Biochemist: Which surface of the target does the binder cover?

Structural biologist: The target is the computationally designed protein 2DS25.1, and the binder, a nanobody, covers an exposed strand and the helices flanking it. The structures and binding effects are all computed rather than measured, so they may be mistaken.

Biochemist: The target sequence is DEEEIQKAIEELLRKGVSEEEAAIIIVQRFNVAVVVVVQDERQAKHISEYIRRYIPEADVILFANIVVIKVETHELRKRVWEAAQKAY

The starting nanobody, numbered sequentially along its chain, is QVQLQESGGGLVQPGGSLRLSCAASGSYFRIYDFGWYRQAPGKQRELVAAISPGGSTNYADSVKGRFTISRDNAKNTVYLQMNSLKPEDTAVYYCTAIDKSYWIQYWGQGTQVTVSS

This is the structural model for those sequences.
Amino acid sequence: DEEEIQKAIEELLRKGVSEEEAAIIIVQRFNVAVVVVVQDERQAKHISEYIRRYIPEADVILFANIVVIKVETHELRKRVWEAAQKAY
Amino acid sequence: QVQLQESGGGLVQPGGSLRLSCAASGSYFRIYDFGWYRQAPGKQRELVAAISPGGSTNYADSVKGRFTISRDNAKNTVYLQMNSLKPEDTAVYYCTAIDKSYWIQYWGQGTQVTVSS
């Protein structure tokens, strides 16, 4: 659920956890997530839009230059991983 | 937090050479897999070369024998030596770092390589 993930990220950031550390905690908590870190928000938005189009099952959370992508299965996680590498 | 900064791109004639550098910030350089991807206009990104923490390398067939990836752990820098360049090597080259244990990909901003007369 994107809303649950976003609230969890926001709470961690409010407590002073860095953006990267927050993303790692989320990946560990949800077990079937991928994190993509880019150079700026424009690149992050591009990746997020690409993933939403090609893997609509994914929960995608964008914050700063980080994209967190959660799916339901390990098969979908592999697809998301590969899609992020090929982002057009 | 890892940030990647590519450099060394430019315009070069066919048959020429370039050396790309990727400076990585962060404490954990030694544990990451690194790679170079490239994207030509109108094409998807493709893997060019990858190097493991242990030094094992992997190359796309189109660049084997011409390109060499290496890493310098003391300088937190990954290199791509590109020899015998061809017009089809023209692309934006991206450095990547991968933390397989946590399913994290880090991407640089890219550096343009243009091979043209």
């Amino acid at each position: 659920d994107e809303e649950e993930i976003q609230k969890a990220i926001e709470e961690l950031l409010r407590k002073g956890v860095s953006e990267e550390e927050a993303a790692i905690i989320i990946v560990q908590r949800f077990n079937v997530a991928v994190v993509v870190v880019v150079q700026d928000e424009r690149q992050a938005k591009h990746i997020s839009e690409y993933i939403r189009r090609y893997i609509p099952e994914a929960d995608v959370i964008l914050f700063a230059n980080i994209v967190v992508i959660k799916v339901e299965t390990h098969e979908l996680r592999k697809r998301v991983w590969e899609a992020a590498q090929k982002a057009y | 937090q890892v940030q990647l900064q590519e450099s060394g791109g430019g315009l070069v004639q066919p048959g020429g050479s370039l050396r790309l550098s990727c400076a990585a910030s962060g404490s954990y350089f030694r544990i990451y897999d690194f790679g170079w991807y490239r994207q030509a206009p109108g094409k998807q990104r493709e893997l060019v070369a990858a190097i493991s923490p242990g030094g094992s390398t992997n190359y796309a067939d189109s660049v084997k024998g011409r390109f060499t990836i290496s890493r310098d752990n003391a300088k937190n820098t990954v290199y791509l030596q590109m020899n015998s360049l061809k017009p089809e090597d023209t692309a934006v080259y991206y450095c990547t770092a991968i933390d397989k244990s946590y399913w994290i990909q880090y991407w640089g901003q890219g550096t343009q390589v243009t091979v043209s007369s």

How do they meet?

Structural biologist: The nanobody's CDR3 and the framework just after it pair with the target strand: binder Trp103, Gln105 and Trp107 make backbone hydrogen bonds with target Val35 and Val37. Side chains reach one target helix around Ile24 and Gln28, and another around Trp81 and Gln85. Each round compares a binder mutation with the incumbent, the best design so far.

Biochemist: What does p.Tyr102Trp do, in CDR3?

Structural biologist: It is predicted to destabilize the complex. Tyr102 rests against target Gln28, while the tryptophan variant has no reliable pose. The larger ring may fit poorly beside that helix, but there are no trustworthy new contacts to check.

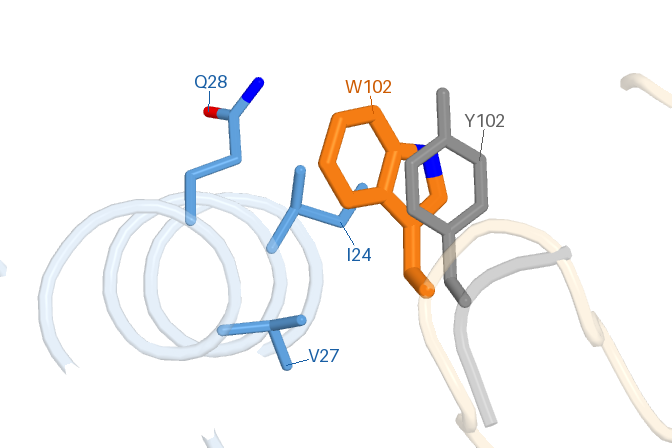
Binder p.Tyr102Trp near target Ile24, Val27 and Gln28, with the old side chain in gray, the new one in orange and target residues in blue. Each close-up shows one of several predicted models, with close polar atoms joined by dashes; a bond that most other predictions lack is treated as absent in the text.

Biochemist: And p.Ile98Leu, earlier in that loop?

Structural biologist: The prediction is a less stable complex. Ile98 lies against target Trp81. Leucine is similarly hydrophobic but branches farther from the backbone; its variant cannot be placed with confidence, so the cause stays open.

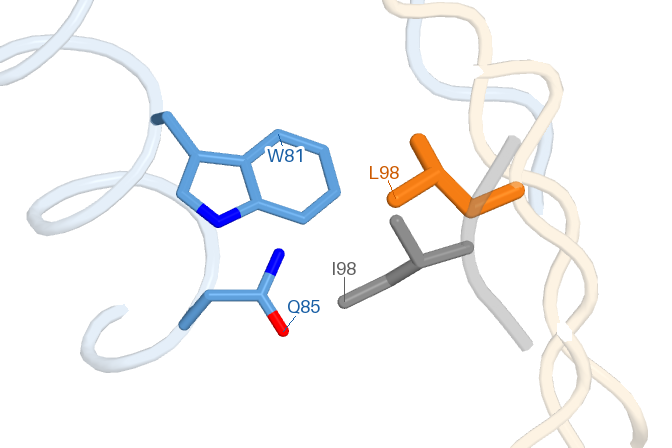
Binder p.Ile98Leu beside target Trp81 and Gln85.

Biochemist: How does p.Ile104Tyr fare, also in CDR3?

Structural biologist: It is predicted to destabilize the complex strongly. Ile104 sits between target Ile24 on the helix and Val35 on the strand. The variant's pose is uncertain, though a long aromatic side chain could plausibly crowd that space.

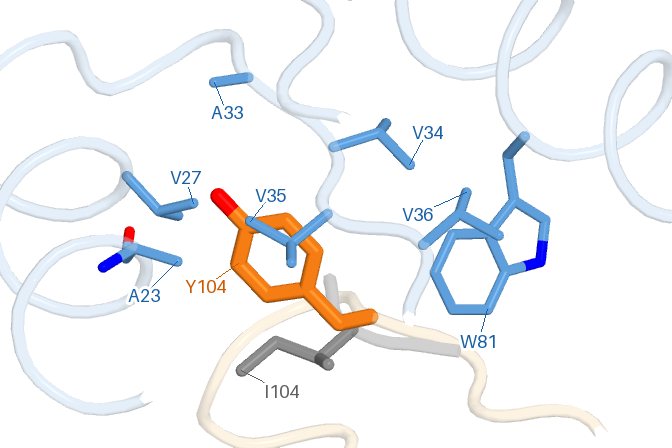
Binder p.Ile104Tyr, laid onto the earlier design's pose, with target residues including Ala23, Val27, Val35 and Trp81.

Biochemist: What about p.Tyr28Arg, in CDR1?

Structural biologist: This is predicted to stabilize the complex, and it becomes the incumbent. Neither side chain touches the target consistently here. Binder framework Arg45 gains a hydrogen bond to the backbone of target Ala87, but the contacts at position 28 don't explain the gain.

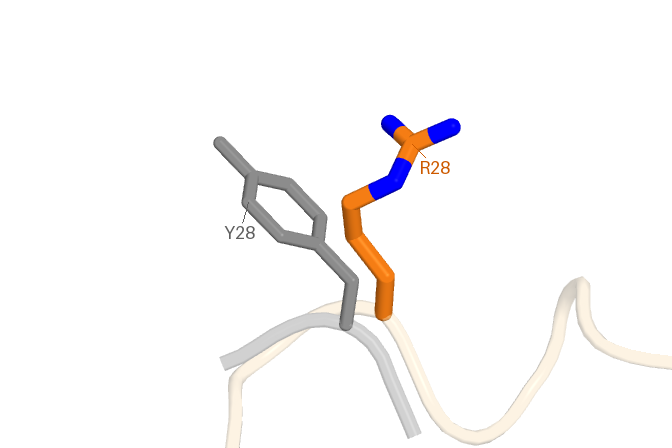
Binder p.Tyr28Arg, with no target residue close enough to be drawn.

Biochemist: With Arg28 in place, what does p.Ile104Trp do?

Structural biologist: A large destabilization is predicted. Isoleucine's packing against target Ile24 and Val35 gives way to no dependable pose. As with tyrosine, I suspect a poor fit for a bulky ring.

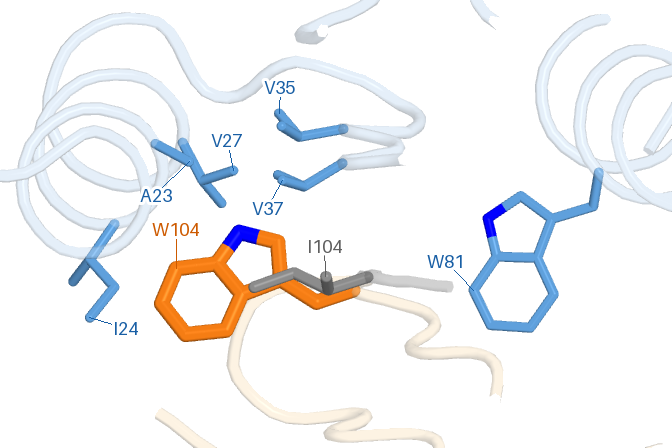
Binder p.Ile104Trp among target Ala23, Ile24, Val27, Val35, Val37 and Trp81.

Biochemist: And p.Tyr106Phe, at the end of CDR3?

Structural biologist: It is predicted to stabilize the complex greatly and is carried forward with Arg28. Tyrosine packs against target Val37; phenylalanine keeps that contact and adds target Glu20. Burying a hydroxyl without a good partner is costly, so removing it may let the ring settle more closely.

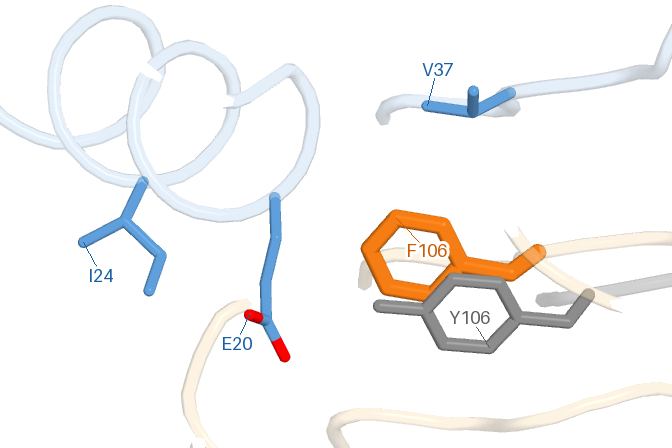
Binder p.Tyr106Phe beside target Glu20, Ile24 and Val37.

Biochemist: What happens with p.Ile104Leu?

Structural biologist: The complex is predicted to be much less stable. In the incumbent, Ile104 touches target Ala23, Ile24, Val27 and Val35. Leucine retains only Ala23 and Val35, and a new contact between binder Tyr94 and target Tyr88 doesn't compensate. The two side chains are isomers, so shape seems to matter in this hydrophobic pocket.

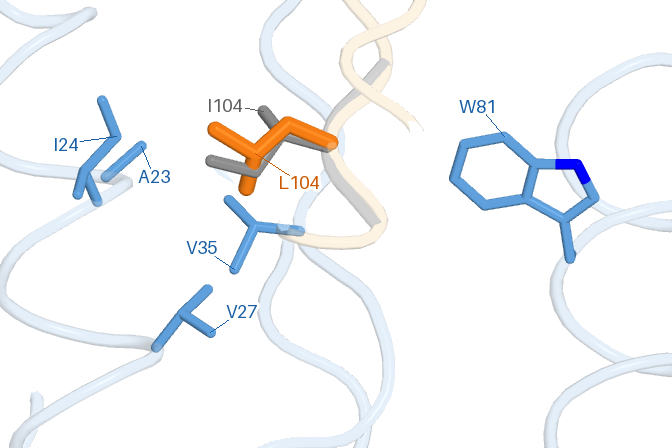
Binder p.Ile104Leu among target Ala23, Ile24, Val27, Val35 and Trp81.

Biochemist: And p.Ile104Asn?

Structural biologist: That is predicted to destabilize the complex sharply. Of isoleucine's partners, asparagine keeps just target Ala23. An amide needs hydrogen bonds, which the aliphatic side chains lining this pocket cannot supply, so it probably suffers from both lost packing and mismatched polarity.

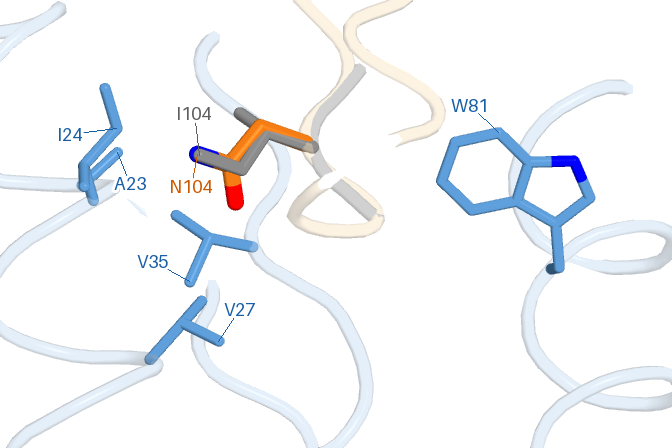
Binder p.Ile104Asn among target Ala23, Ile24, Val27, Val35 and Trp81.

Biochemist: What does p.Ile98Glu do?

Structural biologist: Stabilization is predicted, and Glu98 joins Arg28 and Phe106 in the incumbent. Like isoleucine, glutamate packs against target Trp81, but it also hydrogen-bonds to target Gln85. Its methylenes can lie along the ring while its carboxylate reaches the amide, which may be the advantage that leucine could not offer.

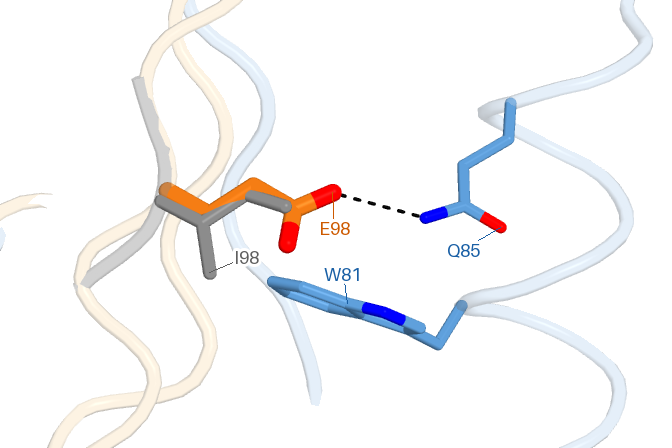
Binder p.Ile98Glu beside target Trp81 and Gln85.

Biochemist: How about p.Tyr102Leu?

Structural biologist: It is predicted to destabilize the complex. Tyr102 now spans target Ile24 and Gln28, whereas leucine reaches only Ile24, and binder Ile104 loses target Val35. Contacts form elsewhere, including a salt bridge from binder Arg28 to target Glu20, but apparently don't make up for the lost packing.

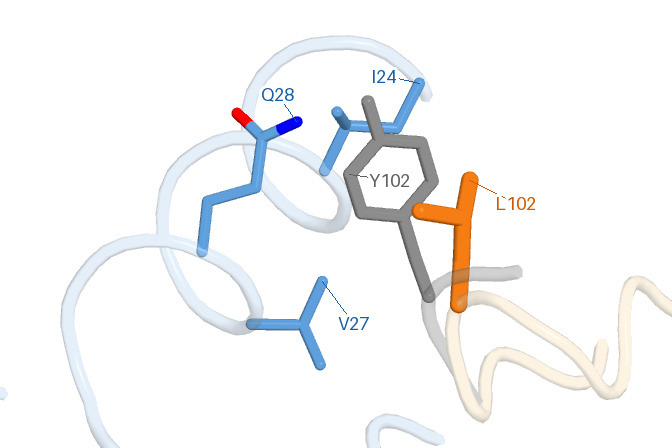
Binder p.Tyr102Leu beside target Ile24, Val27 and Gln28.

Biochemist: What does p.Ile104Tyr do on this incumbent?

Structural biologist: Again, the predicted destabilization is large. This time there is a pose to read: tyrosine keeps target Ala23, Ile24 and Val35 but misses Val27, while binder Arg28 gains a salt bridge to target Glu20. The bigger side chain evidently doesn't fill the pocket better.

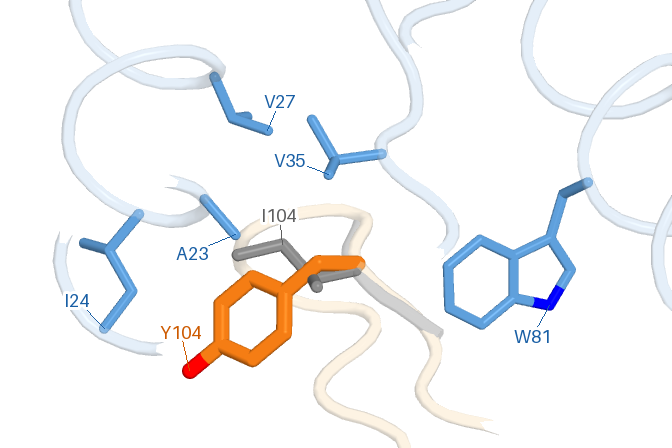
Binder p.Ile104Tyr among target Ala23, Ile24, Val27, Val35 and Trp81.

Biochemist: And p.Ser27Ile, in CDR1?

Structural biologist: Predicted stability is about unchanged, so the incumbent stays. Ser27 hydrogen-bonds through its backbone to target Glu20, while isoleucine packs against that residue instead. Binder Val2 gains backbone hydrogen bonds and Arg28 a salt bridge, but Arg28, Tyr102 and Ile104 each lose some packing on the target helix. The gains and losses may simply cancel.

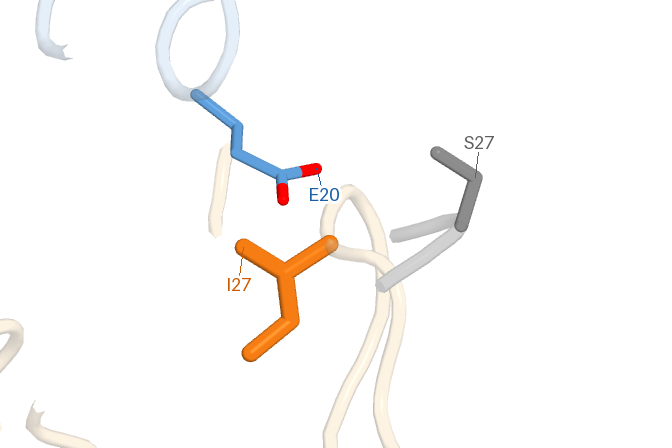
Binder p.Ser27Ile beside target Glu20, with the old binder laid onto the new pose.

Biochemist: What comes of p.Trp103His, in CDR3?

Structural biologist: The mutation is predicted to destabilize the complex severely. Trp103 packs against target Val34, His74, Arg77, Lys78 and Trp81, bridging strand and helix. Histidine preserves the backbone pairing with target Val35, but its side chain holds only Trp81. The smaller, more polar ring probably leaves much of that site unfilled.

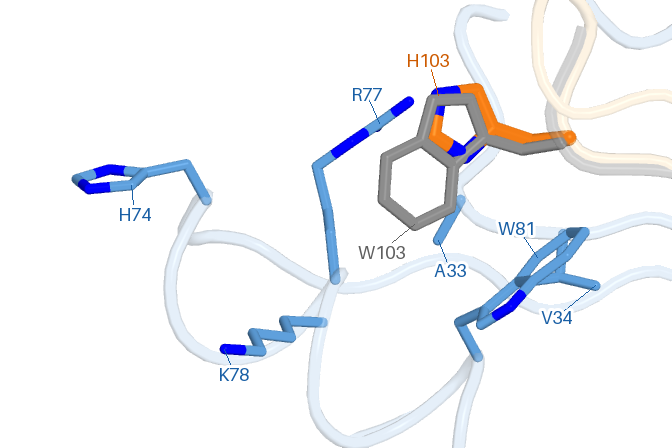
Binder p.Trp103His among target Val34, His74, Arg77, Lys78 and Trp81.

Biochemist: And p.Asn58Asp, in CDR2?

Structural biologist: It is predicted to leave stability much as it was, and it isn't kept. Neither residue makes a lasting contact with the target, which fits the added charge having little effect.

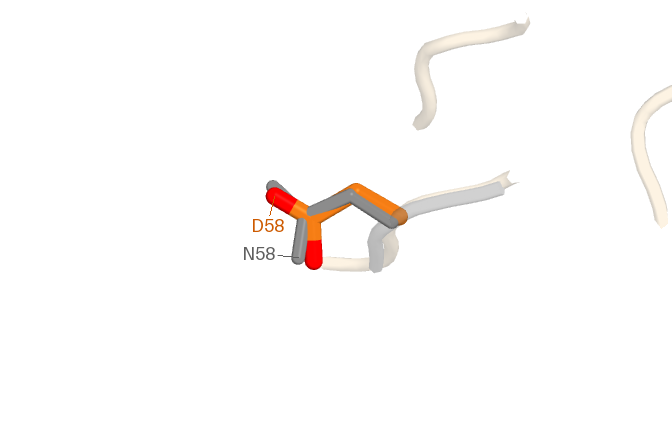
Binder p.Asn58Asp, with no target residue near enough to be drawn.

Biochemist: What does p.Phe106Asn do?

Structural biologist: A far less stable complex is predicted. Phenylalanine covers target Glu20 and Val37, while asparagine only grazes Val37, and binder Ile104 loses target Val27 and Val35. Together with the tyrosine result, this suggests that the site suits a nonpolar ring, which may also steady Ile104.

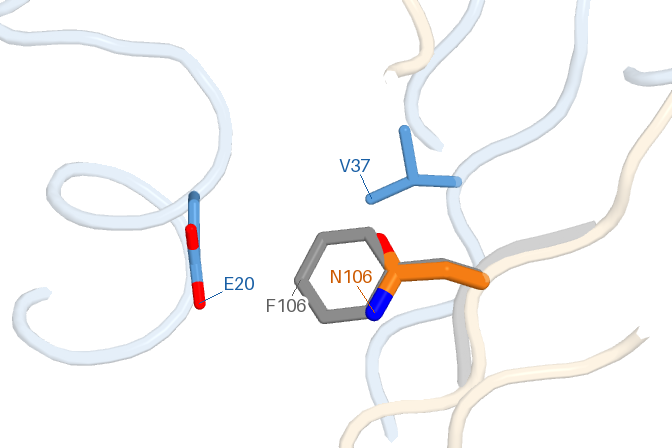
Binder p.Phe106Asn beside target Glu20 and Val37.

Biochemist: And p.Ile104Leu, now that Glu98 is present?

Structural biologist: It is predicted to destabilize the complex, though by a smaller margin than before. Leucine holds target Ala23, Ile24 and Val35 but lacks isoleucine's contact with Val27. New contacts from binder Arg28 and Lys100 don't rescue it. Isoleucine's branching still looks the better match.

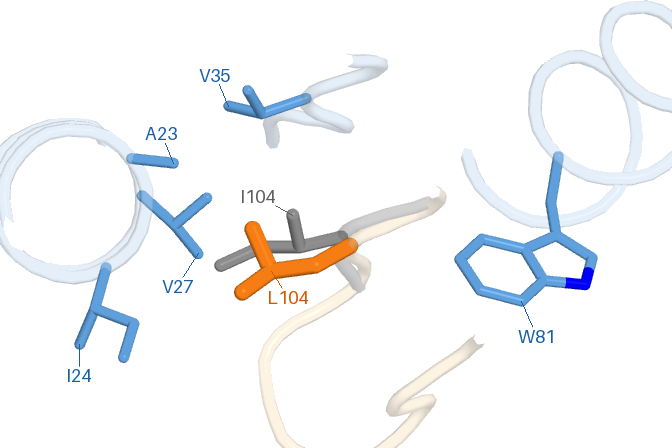
Binder p.Ile104Leu with target Ala23, Ile24, Val27, Val35 and Trp81.

Biochemist: How does p.Asp99Val fare, in CDR3?

Structural biologist: Marked destabilization is predicted. Aspartate only brushes target Ile24, and valine only brushes target Trp81, so direct contacts explain little. Despite some gains elsewhere, binder Tyr102 loses target Gln28 and binder Ile104 loses target Val35. Asp99 may help shape the loop that presents them.

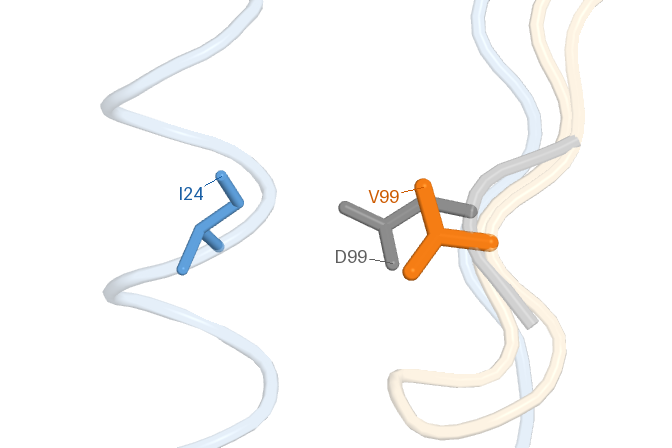
Binder p.Asp99Val near target Ile24.

Biochemist: What about p.Arg28His?

Structural biologist: This is predicted to destabilize the complex substantially. In the current incumbent, Arg28 packs along target Glu20 and Ile24. Histidine keeps Glu20 and hydrogen-bonds to it, but loses Ile24, while binder Ile104 loses target Val27. Arginine's reach, and perhaps its positive charge near an acidic stretch of helix, may count for more than that hydrogen bond.

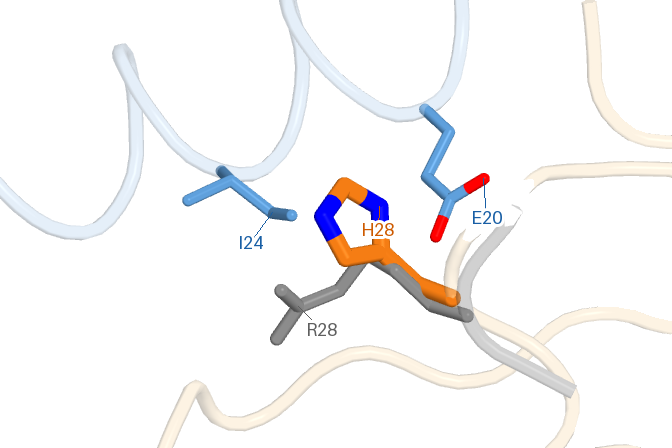
Binder p.Arg28His beside target Glu20 and Ile24.

Biochemist: And p.Tyr102Trp on this incumbent?

Structural biologist: The complex is predicted to be strongly destabilized. Tryptophan keeps target Gln28 but gives up Ile24, the reverse of leucine, and binder Ile104 again loses target Val35. Tyrosine appears to have the right dimensions to touch both helix residues without disturbing Ile104.

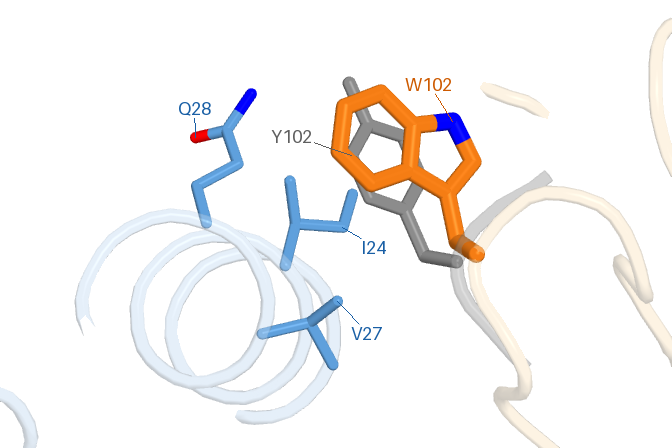
Binder p.Tyr102Trp with target Ile24, Val27 and Gln28.

Biochemist: Which design is best overall?

Structural biologist: The one carrying p.Tyr28Arg + p.Tyr106Phe + p.Ile98Glu. It is predicted to form a far more stable complex than the starting nanobody, and its interface is modelled with confidence.

Its sequence is QVQLQESGGGLVQPGGSLRLSCAASGSRFRIYDFGWYRQAPGKQRELVAAISPGGSTNYADSVKGRFTISRDNAKNTVYLQMNSLKPEDTAVYYCTAEDKSYWIQFWGQGTQVTVSS

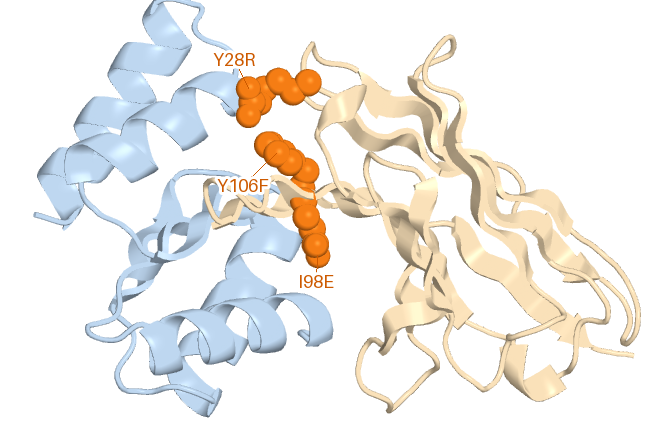
The whole final complex, with the target in pale blue, the binder in pale orange and side chains that differ from the start as orange spheres.

Biochemist: So what does this target want from a binder?

Structural biologist: The predictions favor backbone pairing with target Val35 and Val37, with closely fitted side chains on either side. On the binder, that means Trp103 spanning target Val34 and the Trp81 helix, Ile104 filling the pocket of target Ala23, Ile24, Val27 and Val35, and Phe106 lying over target Glu20 and Val37.

Around that core, they favor Tyr102 across target Ile24 and Gln28, Glu98 against target Trp81 with a hydrogen bond to Gln85, and Arg28 along target Glu20 and Ile24. Asp99 is worth keeping, possibly for loop shape. Binder framework residues Tyr37, Arg45 and Trp107 also contact the target around Gln85, though their importance is untested. Positions 27 and 58 each tolerate the one change tried, with no gain.

The predictions disfavor aromatic, polar or differently branched replacements at 104, a small ring at 103, polar groups at 106, leucine or tryptophan at 102, leucine at 98 and histidine at 28. Above all, avoid trading core packing for a peripheral contact: the salt bridge from binder Arg28 to target Glu20 appears in several variants that lose such packing, and none of them is predicted to be more stable.